# Side chains of a minibinder against an AraC effector-binding domain

The target is an AraC effector-binding domain-containing protein from Bacillales, and the sequence used may be just one domain of it. Its site combines aromatic and aliphatic residues on strands, helices rich in acidic side chains, and neighbouring loops.

Target sequence: MQLLERDGKVDKKQEVVMKRVEAMHMITYTSHGTVEDIPSLFEMFSSLLDSRAKSLLYGPQTLLWNVSGSKEQVFEFEAGYAVKSDTFKLPEHLQYRSLPSETMATLLFRSDSMYSETACLDLAEWIEQHGYLIRSDQPGRETYVPLSGEPGICLIEIQIPIVNEEERV

Starting binder, 87 residues: MEIFRLVDFFLKRRFSRAEHLFEKYGGDDPEAKEMFEEFKEAFEEIIRDDNMSKEELREALEELEKLFERFVRFLRQKNKFLRRARR

Structure prediction before any mutation:
Amino acid sequence: MQLLERDGKVDKKQEVVMKRVEAMHMITYTSHGTVEDIPSLFEMFSSLLDSRAKSLLYGPQTLLWNVSGSKEQVFEFEAGYAVKSDTFKLPEHLQYRSLPSETMATLLFRSDSMYSETACLDLAEWIEQHGYLIRSDQPGRETYVPLSGEPGICLIEIQIPIVNEEERV
Amino acid sequence: MEIFRLVDFFLKRRFSRAEHLFEKYGGDDPEAKEMFEEFKEAFEEIIRDDNMSKEELREALEELEKLFERFVRFLRQKNKFLRRARR
Repeated sequence: MQLLERDGKVDKKQEVVMKRVEAMHMITYTSHGTVEDIPSLFEMFSSLLDSRAKSLLYGPQTLLWNVSGSKEQVFEFEAGYAVKSDTFKLPEHLQYRSLPSETMATLLFRSDSMYSETACLDLAEWIEQHGYLIRSDQPGRETYVPLSGEPGICLIEIQIPIVNEEERV
Repeated sequence: MEIFRLVDFFLKRRFSRAEHLFEKYGGDDPEAKEMFEEFKEAFEEIIRDDNMSKEELREALEELEKLFERFVRFLRQKNKFLRRARR
């Protein structure tokens, strides 16, 4: 992710999309760090697996984080990938993580655009206005998908787990 | 209000980004320092005030966004020039 490479253009307004994400198993590496440490997390992850183990990974680079908690806890990240099999022995510092099916409120944007805090406020307001609650016992997710033909640029998707408040009334 | 926890998370990530950019690319440039400090003051004002209305928060976030964009644009121009000159 190369935010320094942006030319200063103002981003177009992003739309919130609700979608269902299927249950999956992941292999993750956990660290405390800043946003600038995220590429290092994926480099560390890649260095810990041999090529056979890497062949069992699928889907995009994924970051998991705590949508709630103390100021210090907002910088706890797990970085990893979905995995086809969870039966092989993992090297030290990697773990399997099971994620349930979730309904997600999502924002999608390019890595060379700046997602704004106002877009994040819009996401939070969307969730409230549509009668959902943020599911605080599950992680938020951020995925990175390379864009074909645009080196160093990816699509970033922020995914916030939600539950329908109406089911509790 | 639970929506502020989500915004608070993204604000802190943005601030961490600004700190990193300043440390890596700001050097001793006094204009870069002034822009970073202006951004930092705006950020701190938001996280200190638990009593902002939604309208006040939106306005503060818009201002923060403008300050960050100006800061990043300045650093990119500075670094493109320096890289081209090759020192």

All structures and binding effects here are computed, and none is measured in a laboratory. Each mutant is made from the best design so far, called the incumbent.

## The first helix and outlying positions

Binder Val7 rests against target Leu121, and binder Arg17 forms a salt bridge with target Glu36. With V7I and R17P together, is predicted binding increased, decreased or unchanged?

Greatly decreased, so the starting design remains the incumbent. The mutant has no reliable docked structure to inspect. Proline removes the charge and probably disrupts the first helix, though the effects of the two changes cannot be separated.

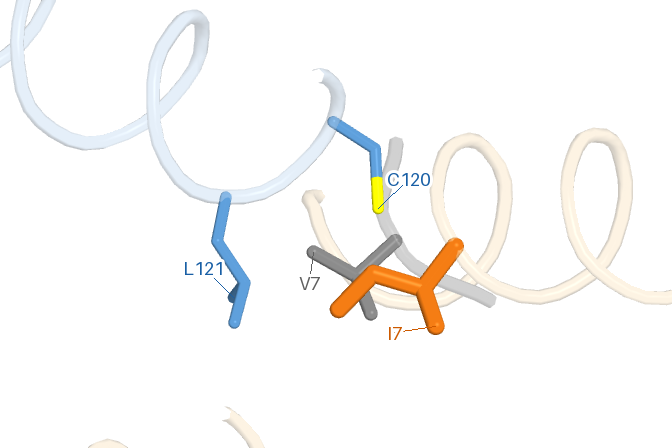
Binder change V7I, with the old side chain in gray, the new one in orange, and target Cys120 and Leu121 in blue. In every panel, a dashed line is a polar contact in that particular model; the text follows the consensus of the predictions, so the two can differ.

Binder Arg76, in the third helix, has no lasting contact with the target. Would R76Q make binding worse or better?

Neither, in the prediction, and the incumbent stays. Gln76 is also unengaged, which likely explains the indifference. Elsewhere, binder Phe9 picks up target Phe77 without evident benefit.

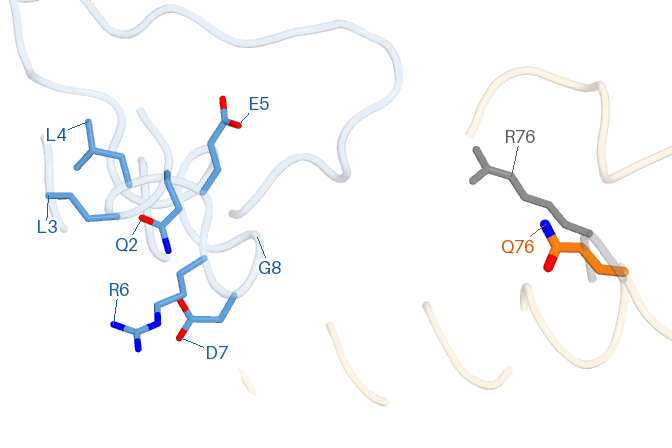
Binder change R76Q, shown with target Gln2 through Gly8.

Binder Lys12, in the first helix, lies against target Phe75. How does K12G alter binding?

It leaves predicted binding about as it is and is not carried forward. Gly12 only grazes target Val74 and Phe75, suggesting that the lysine's packing contributes little.

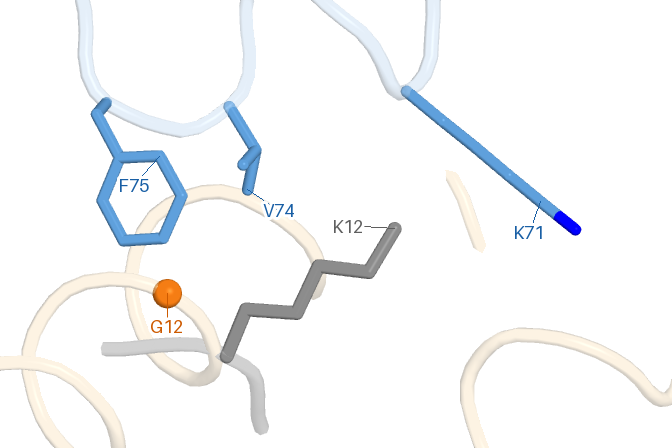
Binder change K12G, with target Lys71, Val74 and Phe75.

Binder Leu6 sits among target Trp65, Leu123, Ala124 and Ile160, while Glu55, in the binder's third helix, has no consistent partner. Do L6I and E55D make the binder stick better?

Yes, predicted binding improves, and this mutant becomes the incumbent. Ile6 meets target Ala124 and Ile134, binder Glu2 also reaches Ile134, and Asp55 stays unengaged. The differently branched isoleucine may suit this hydrophobic patch, but neither change is tested alone.

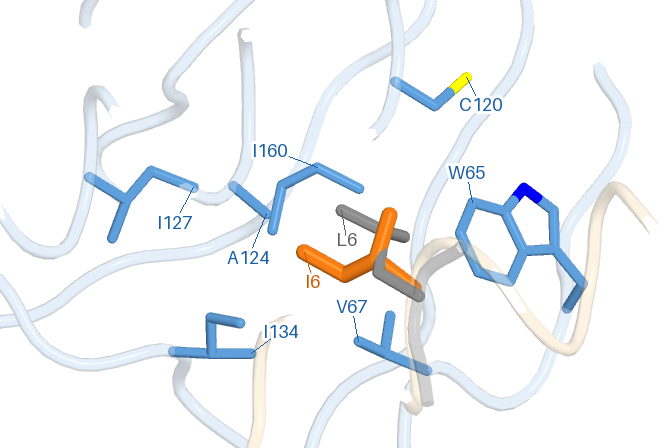
Binder change L6I, with target residues including Trp65, Ala124, Ile134 and Ile160.

## Binder position 14 and the tail

Binder Arg14 lies along target Glu117 and forms a salt bridge with it, whereas Arg86, in the binder's tail, holds no target residue. Would you keep or drop a mutant with R14N and R86M?

Drop it, because predicted binding suffers. Asn14 still touches target Glu117 and hydrogen-bonds to it and to Ser116, while Met86 finds no partner. Neutral hydrogen bonds may be a poor substitute for a charge pair on this acidic helix, although R86M could share the blame.

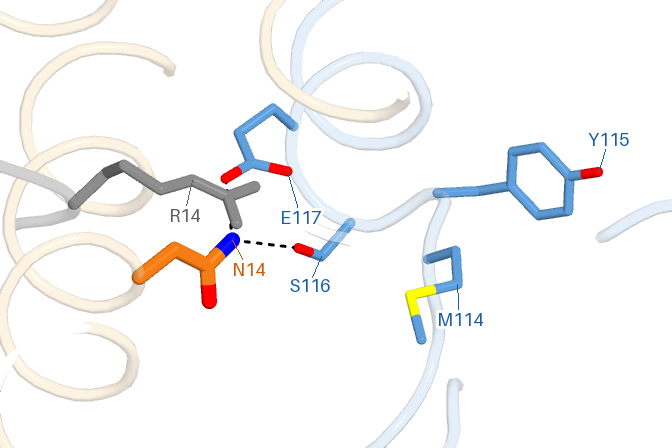
Binder change R14N, with target Met114, Tyr115, Ser116 and Glu117.

Neither Ala85 nor Arg87 in the binder's tail consistently touches the target. Do A85P and R87Y leave predicted binding increased, decreased or unchanged?

Increased, and both changes enter the incumbent. Pro85 remains unengaged, but Tyr87 settles against target Ile38, Pro39, Ser111, Tyr144, Cys154 and Ile156. Binder Phe9 gains target Phe77, while binder Glu2 and Phe68 release target Ile134 and Met114, respectively. The ring plausibly covers extra nonpolar surface and proline may stiffen the tail, so either could contribute.

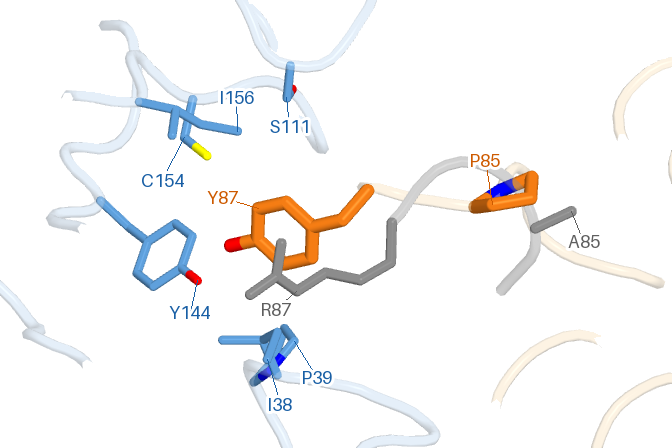
Binder changes R87Y and A85P, with target Ile38, Pro39, Ser111, Tyr144, Cys154 and Ile156.

## Around target Glu142

Binder Arg13, in the first helix, forms a salt bridge with target Glu142, hydrogen-bonds to target Ser116 and Tyr144, and touches target Val35 and Phe75. Binder Phe4, just before that helix, leans on target Lys71. Would F4L with R13Y make binding worse or better?

Far worse, by prediction, and the incumbent stands. No dependable pose emerges, so contacts cannot explain the loss. Tyrosine cannot replace arginine's charge, which is a plausible cause, though F4L may matter too.

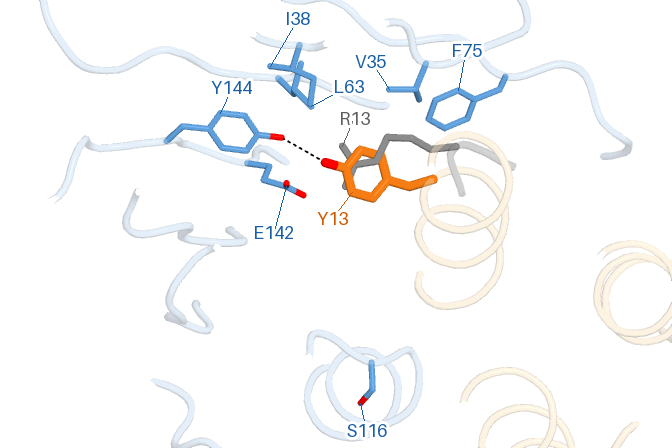
Binder change R13Y, with target residues including Phe75, Ser116, Glu142 and Tyr144.

Binder Ile47, in the second helix, hydrogen-bonds through its backbone to target Lys71. What happens to binding when I47L accompanies R13M, which replaces the arginine paired with target Glu142?

The pair sharply erodes predicted binding and is discarded. Leu47 preserves the backbone bond, but Met13 retains only target Phe75. Among other shifts, binder Arg5 gains target Val67 and binder Phe9 loses target Phe77. Methionine is long and flexible like arginine, so the missing charge and hydrogen bonds are the likely problem.

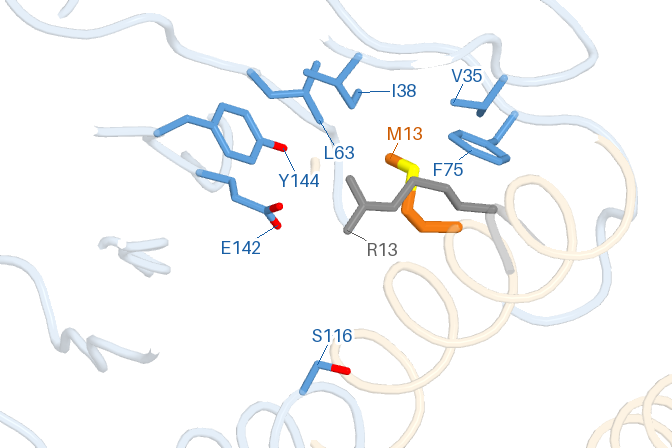
Binder change R13M, with target residues including Val35, Phe75 and Glu142.

Binder Val7 now touches target Cys120 and Leu121, and binder Arg13 has its polar network around target Glu142. Do V7I and R13A help the binder stick?

No, predicted binding is much worse, and neither is kept. Ile7 has the same partners as valine, whereas Ala13 scarcely reaches target Phe75. Every Arg13 replacement comes with a second change, but their shared outcome points to a need for the arginine.

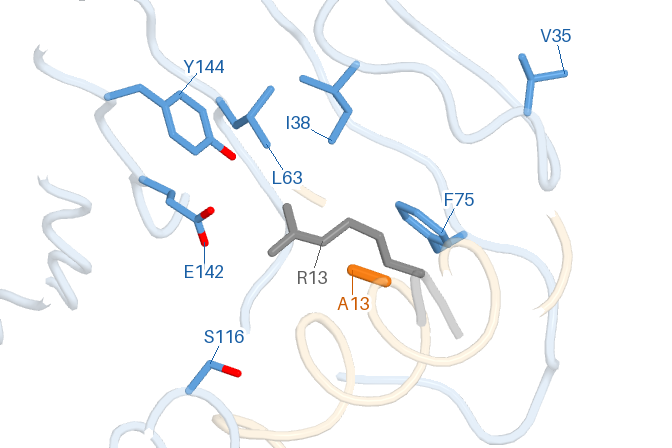
Binder change R13A, with target residues including Phe75, Glu142 and Tyr144.

## Around target Glu117 and Cys120

Binder Phe68, in the third helix, rests on target Tyr115. Is F68I a change to keep or to drop?

Drop it, as predicted binding suffers badly. Ile68 merely brushes target Glu117, and the binder shifts its pose. This lone change suggests that the aromatic ring helps seat the binder in a way that the shorter, branched side chain cannot.

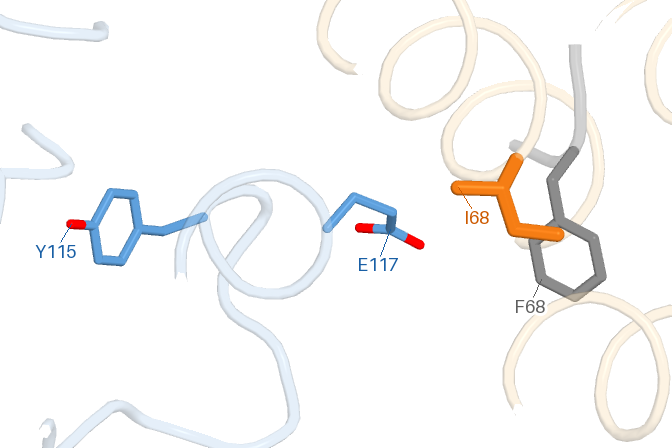
Binder change F68I, with target Tyr115 and Glu117.

Binder Phe10 contacts target Trp65, Ser116, Glu117 and Cys120, while binder Arg17 now only skims target Val35 and Glu36. Is predicted binding increased, decreased or unchanged by F10L with R17Q?

Greatly decreased, so the incumbent holds. Leu10 keeps only target Cys120, and Gln17 has no stable partner. Leucine may give up the ring's packing while offering no polar interaction in return, and losing a positive charge near target Glu36 could add to the cost.

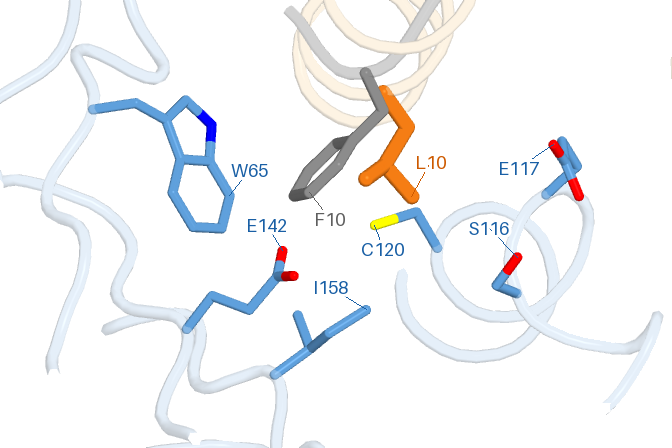
Binder change F10L, with target residues including Trp65, Ser116, Glu117 and Cys120.

Asp50, in a binder loop, forms a salt bridge with target Lys71, and binder Leu61 lies against target Glu117, Thr118 and Leu121. Would D50R with L61F make binding worse or better?

Predicted binding is neither much better nor much worse, and the incumbent stays. Arg50 loses the bridge, while Phe61 meets target Glu117, Cys120 and Leu121. Both positions may be tolerant, or a loss at one may offset a gain at the other.

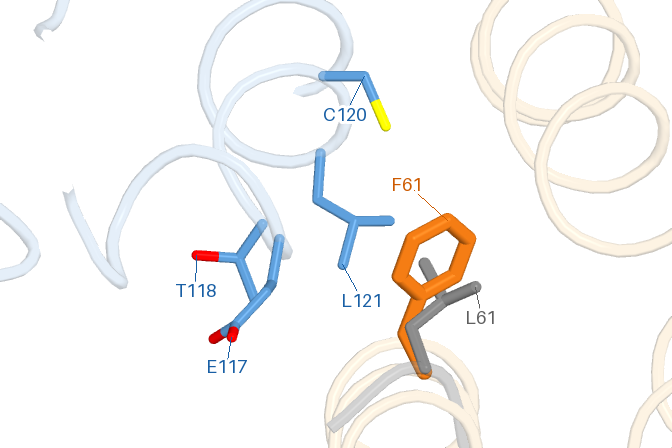
Binder change L61F, with target Glu117, Thr118, Cys120 and Leu121.

The ring of binder Phe10 still sits against target Trp65, Ser116, Glu117 and Cys120. How does F10Q alter binding?

It boosts predicted binding greatly, and this mutant becomes the incumbent. Gln10 stays against target Glu117 and Cys120 and adds a hydrogen bond to target Glu142. Binder Arg5 also gains hydrogen bonds to target Asn66 and contact with Val67. A position flanked by glutamates plausibly suits an amide that can donate hydrogen bonds, something neither phenylalanine nor leucine offers.

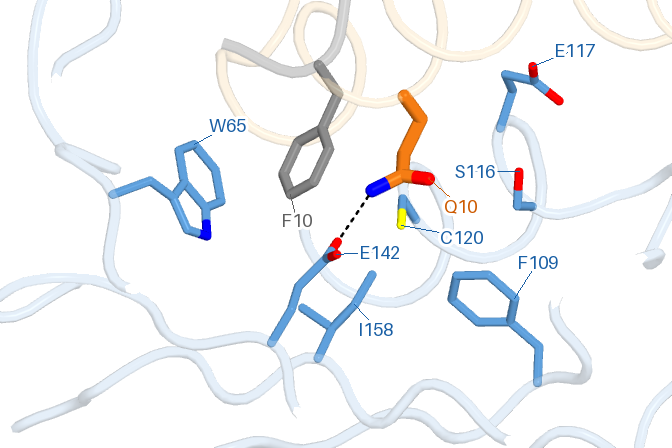
Binder change F10Q, with target residues including Trp65, Glu117, Cys120 and Glu142.

## The target's Asn66 loop and helical surface

Binder Arg5 hydrogen-bonds to the target backbone at Asn66, Ser70 and Gln73 and to the Asn66 side chain, and lies along target Val67, Ser68, Gly69 and Phe75. Binder Ile47 hardly touches target Lys71. Would you keep R5Q with I47M?

No, predicted binding suffers, so the pair is dropped. Gln5 touches target Val67 and Ser68 and bonds to the backbone of Gly69, while the backbone of Met47 bonds to target Lys71. Glutamine probably lacks the reach and donor groups to hold this loop as arginine does, though its effect is not isolated.

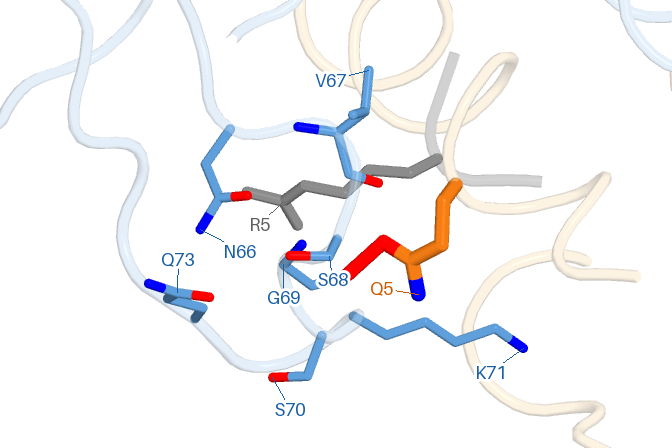
Binder change R5Q, with target Asn66 through Lys71 and Gln73.

Binder Glu62, in the third helix, makes glancing contact with target Thr118. Should E62L be kept or dropped?

Either would do, since predicted binding hardly shifts, and the incumbent retains glutamate. Leu62 and its neighbour Leu61 both settle onto target Thr118, while binder Glu69 loses a hydrogen bond to target Tyr115. These differences may cancel or simply matter little.

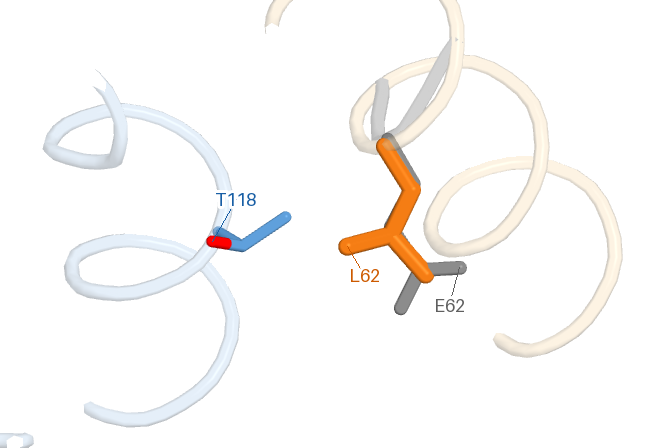
Binder change E62L, with target Thr118.

Binder Lys12 now just brushes target Val35 and Phe75, as binder Glu62 does target Thr118. With K12N and E62D, is predicted binding increased, decreased or unchanged?

Decreased, and the incumbent remains. Asn12 rests against target Val35 and Gln73, and Asp62 still only skims target Thr118. The contacts do not explain the loss. Both new residues are weaker helix formers, but so is the glycine tolerated earlier at position 12.

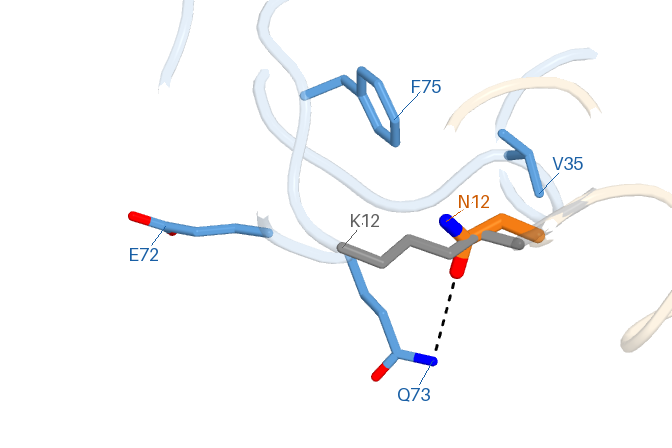
Binder change K12N, with target Val35, Glu72, Gln73 and Phe75.

Binder Val7 covers target Cys120 and Leu121, and Arg48, in the binder's second helix, lightly touches target Lys71. Would V7N with R48E make binding worse or better?

Far worse in the prediction, so neither is adopted. Asn7 only grazes target Glu117, Cys120 and Leu121, and Glu48 remains at the fringe of target Lys71. Binder Arg5 also loses its hold on target Asn66 and Val67. A polar amide on a hydrophobic patch is the likelier cause, although the charge reversal may contribute.

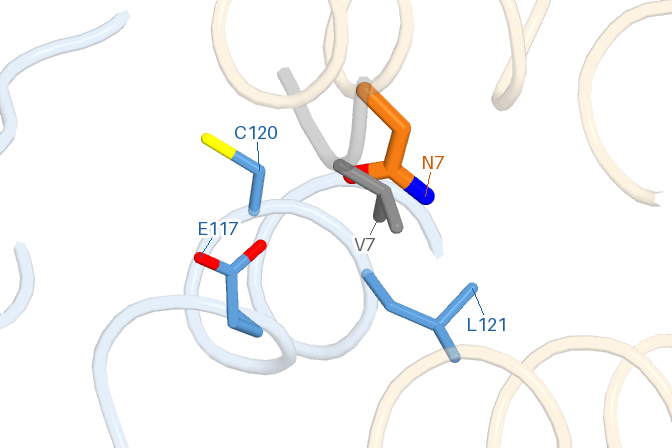
Binder change V7N, with target Glu117, Cys120 and Leu121.

## The whole interface

The best design is the F10Q mutant, which also carries L6I, E55D, A85P and R87Y. It is predicted to bind far better than the starting design, and its interface is modelled with confidence.

Final binder: MEIFRIVDFQLKRRFSRAEHLFEKYGGDDPEAKEMFEEFKEAFEEIIRDDNMSKDELREALEELEKLFERFVRFLRQKNKFLRRPRY

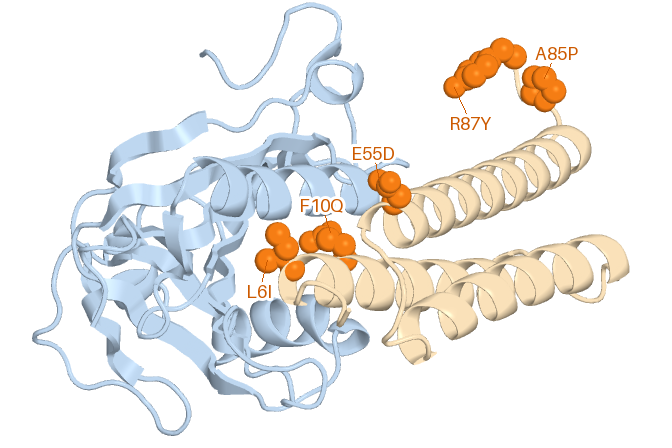
The final complex, with the target in pale blue, the binder in pale orange, and the side chains changed by L6I, F10Q, E55D, A85P and R87Y as orange spheres.

The predictions favor hydrogen-bond donors and positive charge along the binder's first helix. Gln10 is the clearest single gain and joins Arg13 in engaging target Glu142. Binder Arg14 pairs with target Glu117, and binder Arg5 grips the loop beginning at target Asn66. Between them belong hydrophobic side chains: binder Ile6 against target Cys120 and Ile160, binder Val7 against target Cys120 and Leu121, and binder Phe9 among target Trp65, Phe75 and Phe77.

On the binder's third helix, the predictions favor aromatic Phe68, which ends up against target Met114. Binder Leu57 and Leu61 cover target Leu121, while binder Lys54 and Arg58, never varied, pair with the target's acidic helix. The tail with Pro85 and Tyr87 is also favored, but Tyr87 is absent from the final modelled interface, so its role is uncertain.

The predictions argue against removing the binder's arginines at 5, 13 and 14, and against asparagine at 7, leucine at 10, proline at 17, or K12N with E62D, although all of this evidence comes from paired changes. The most direct warning is against isoleucine at 68, which alone causes a large predicted loss.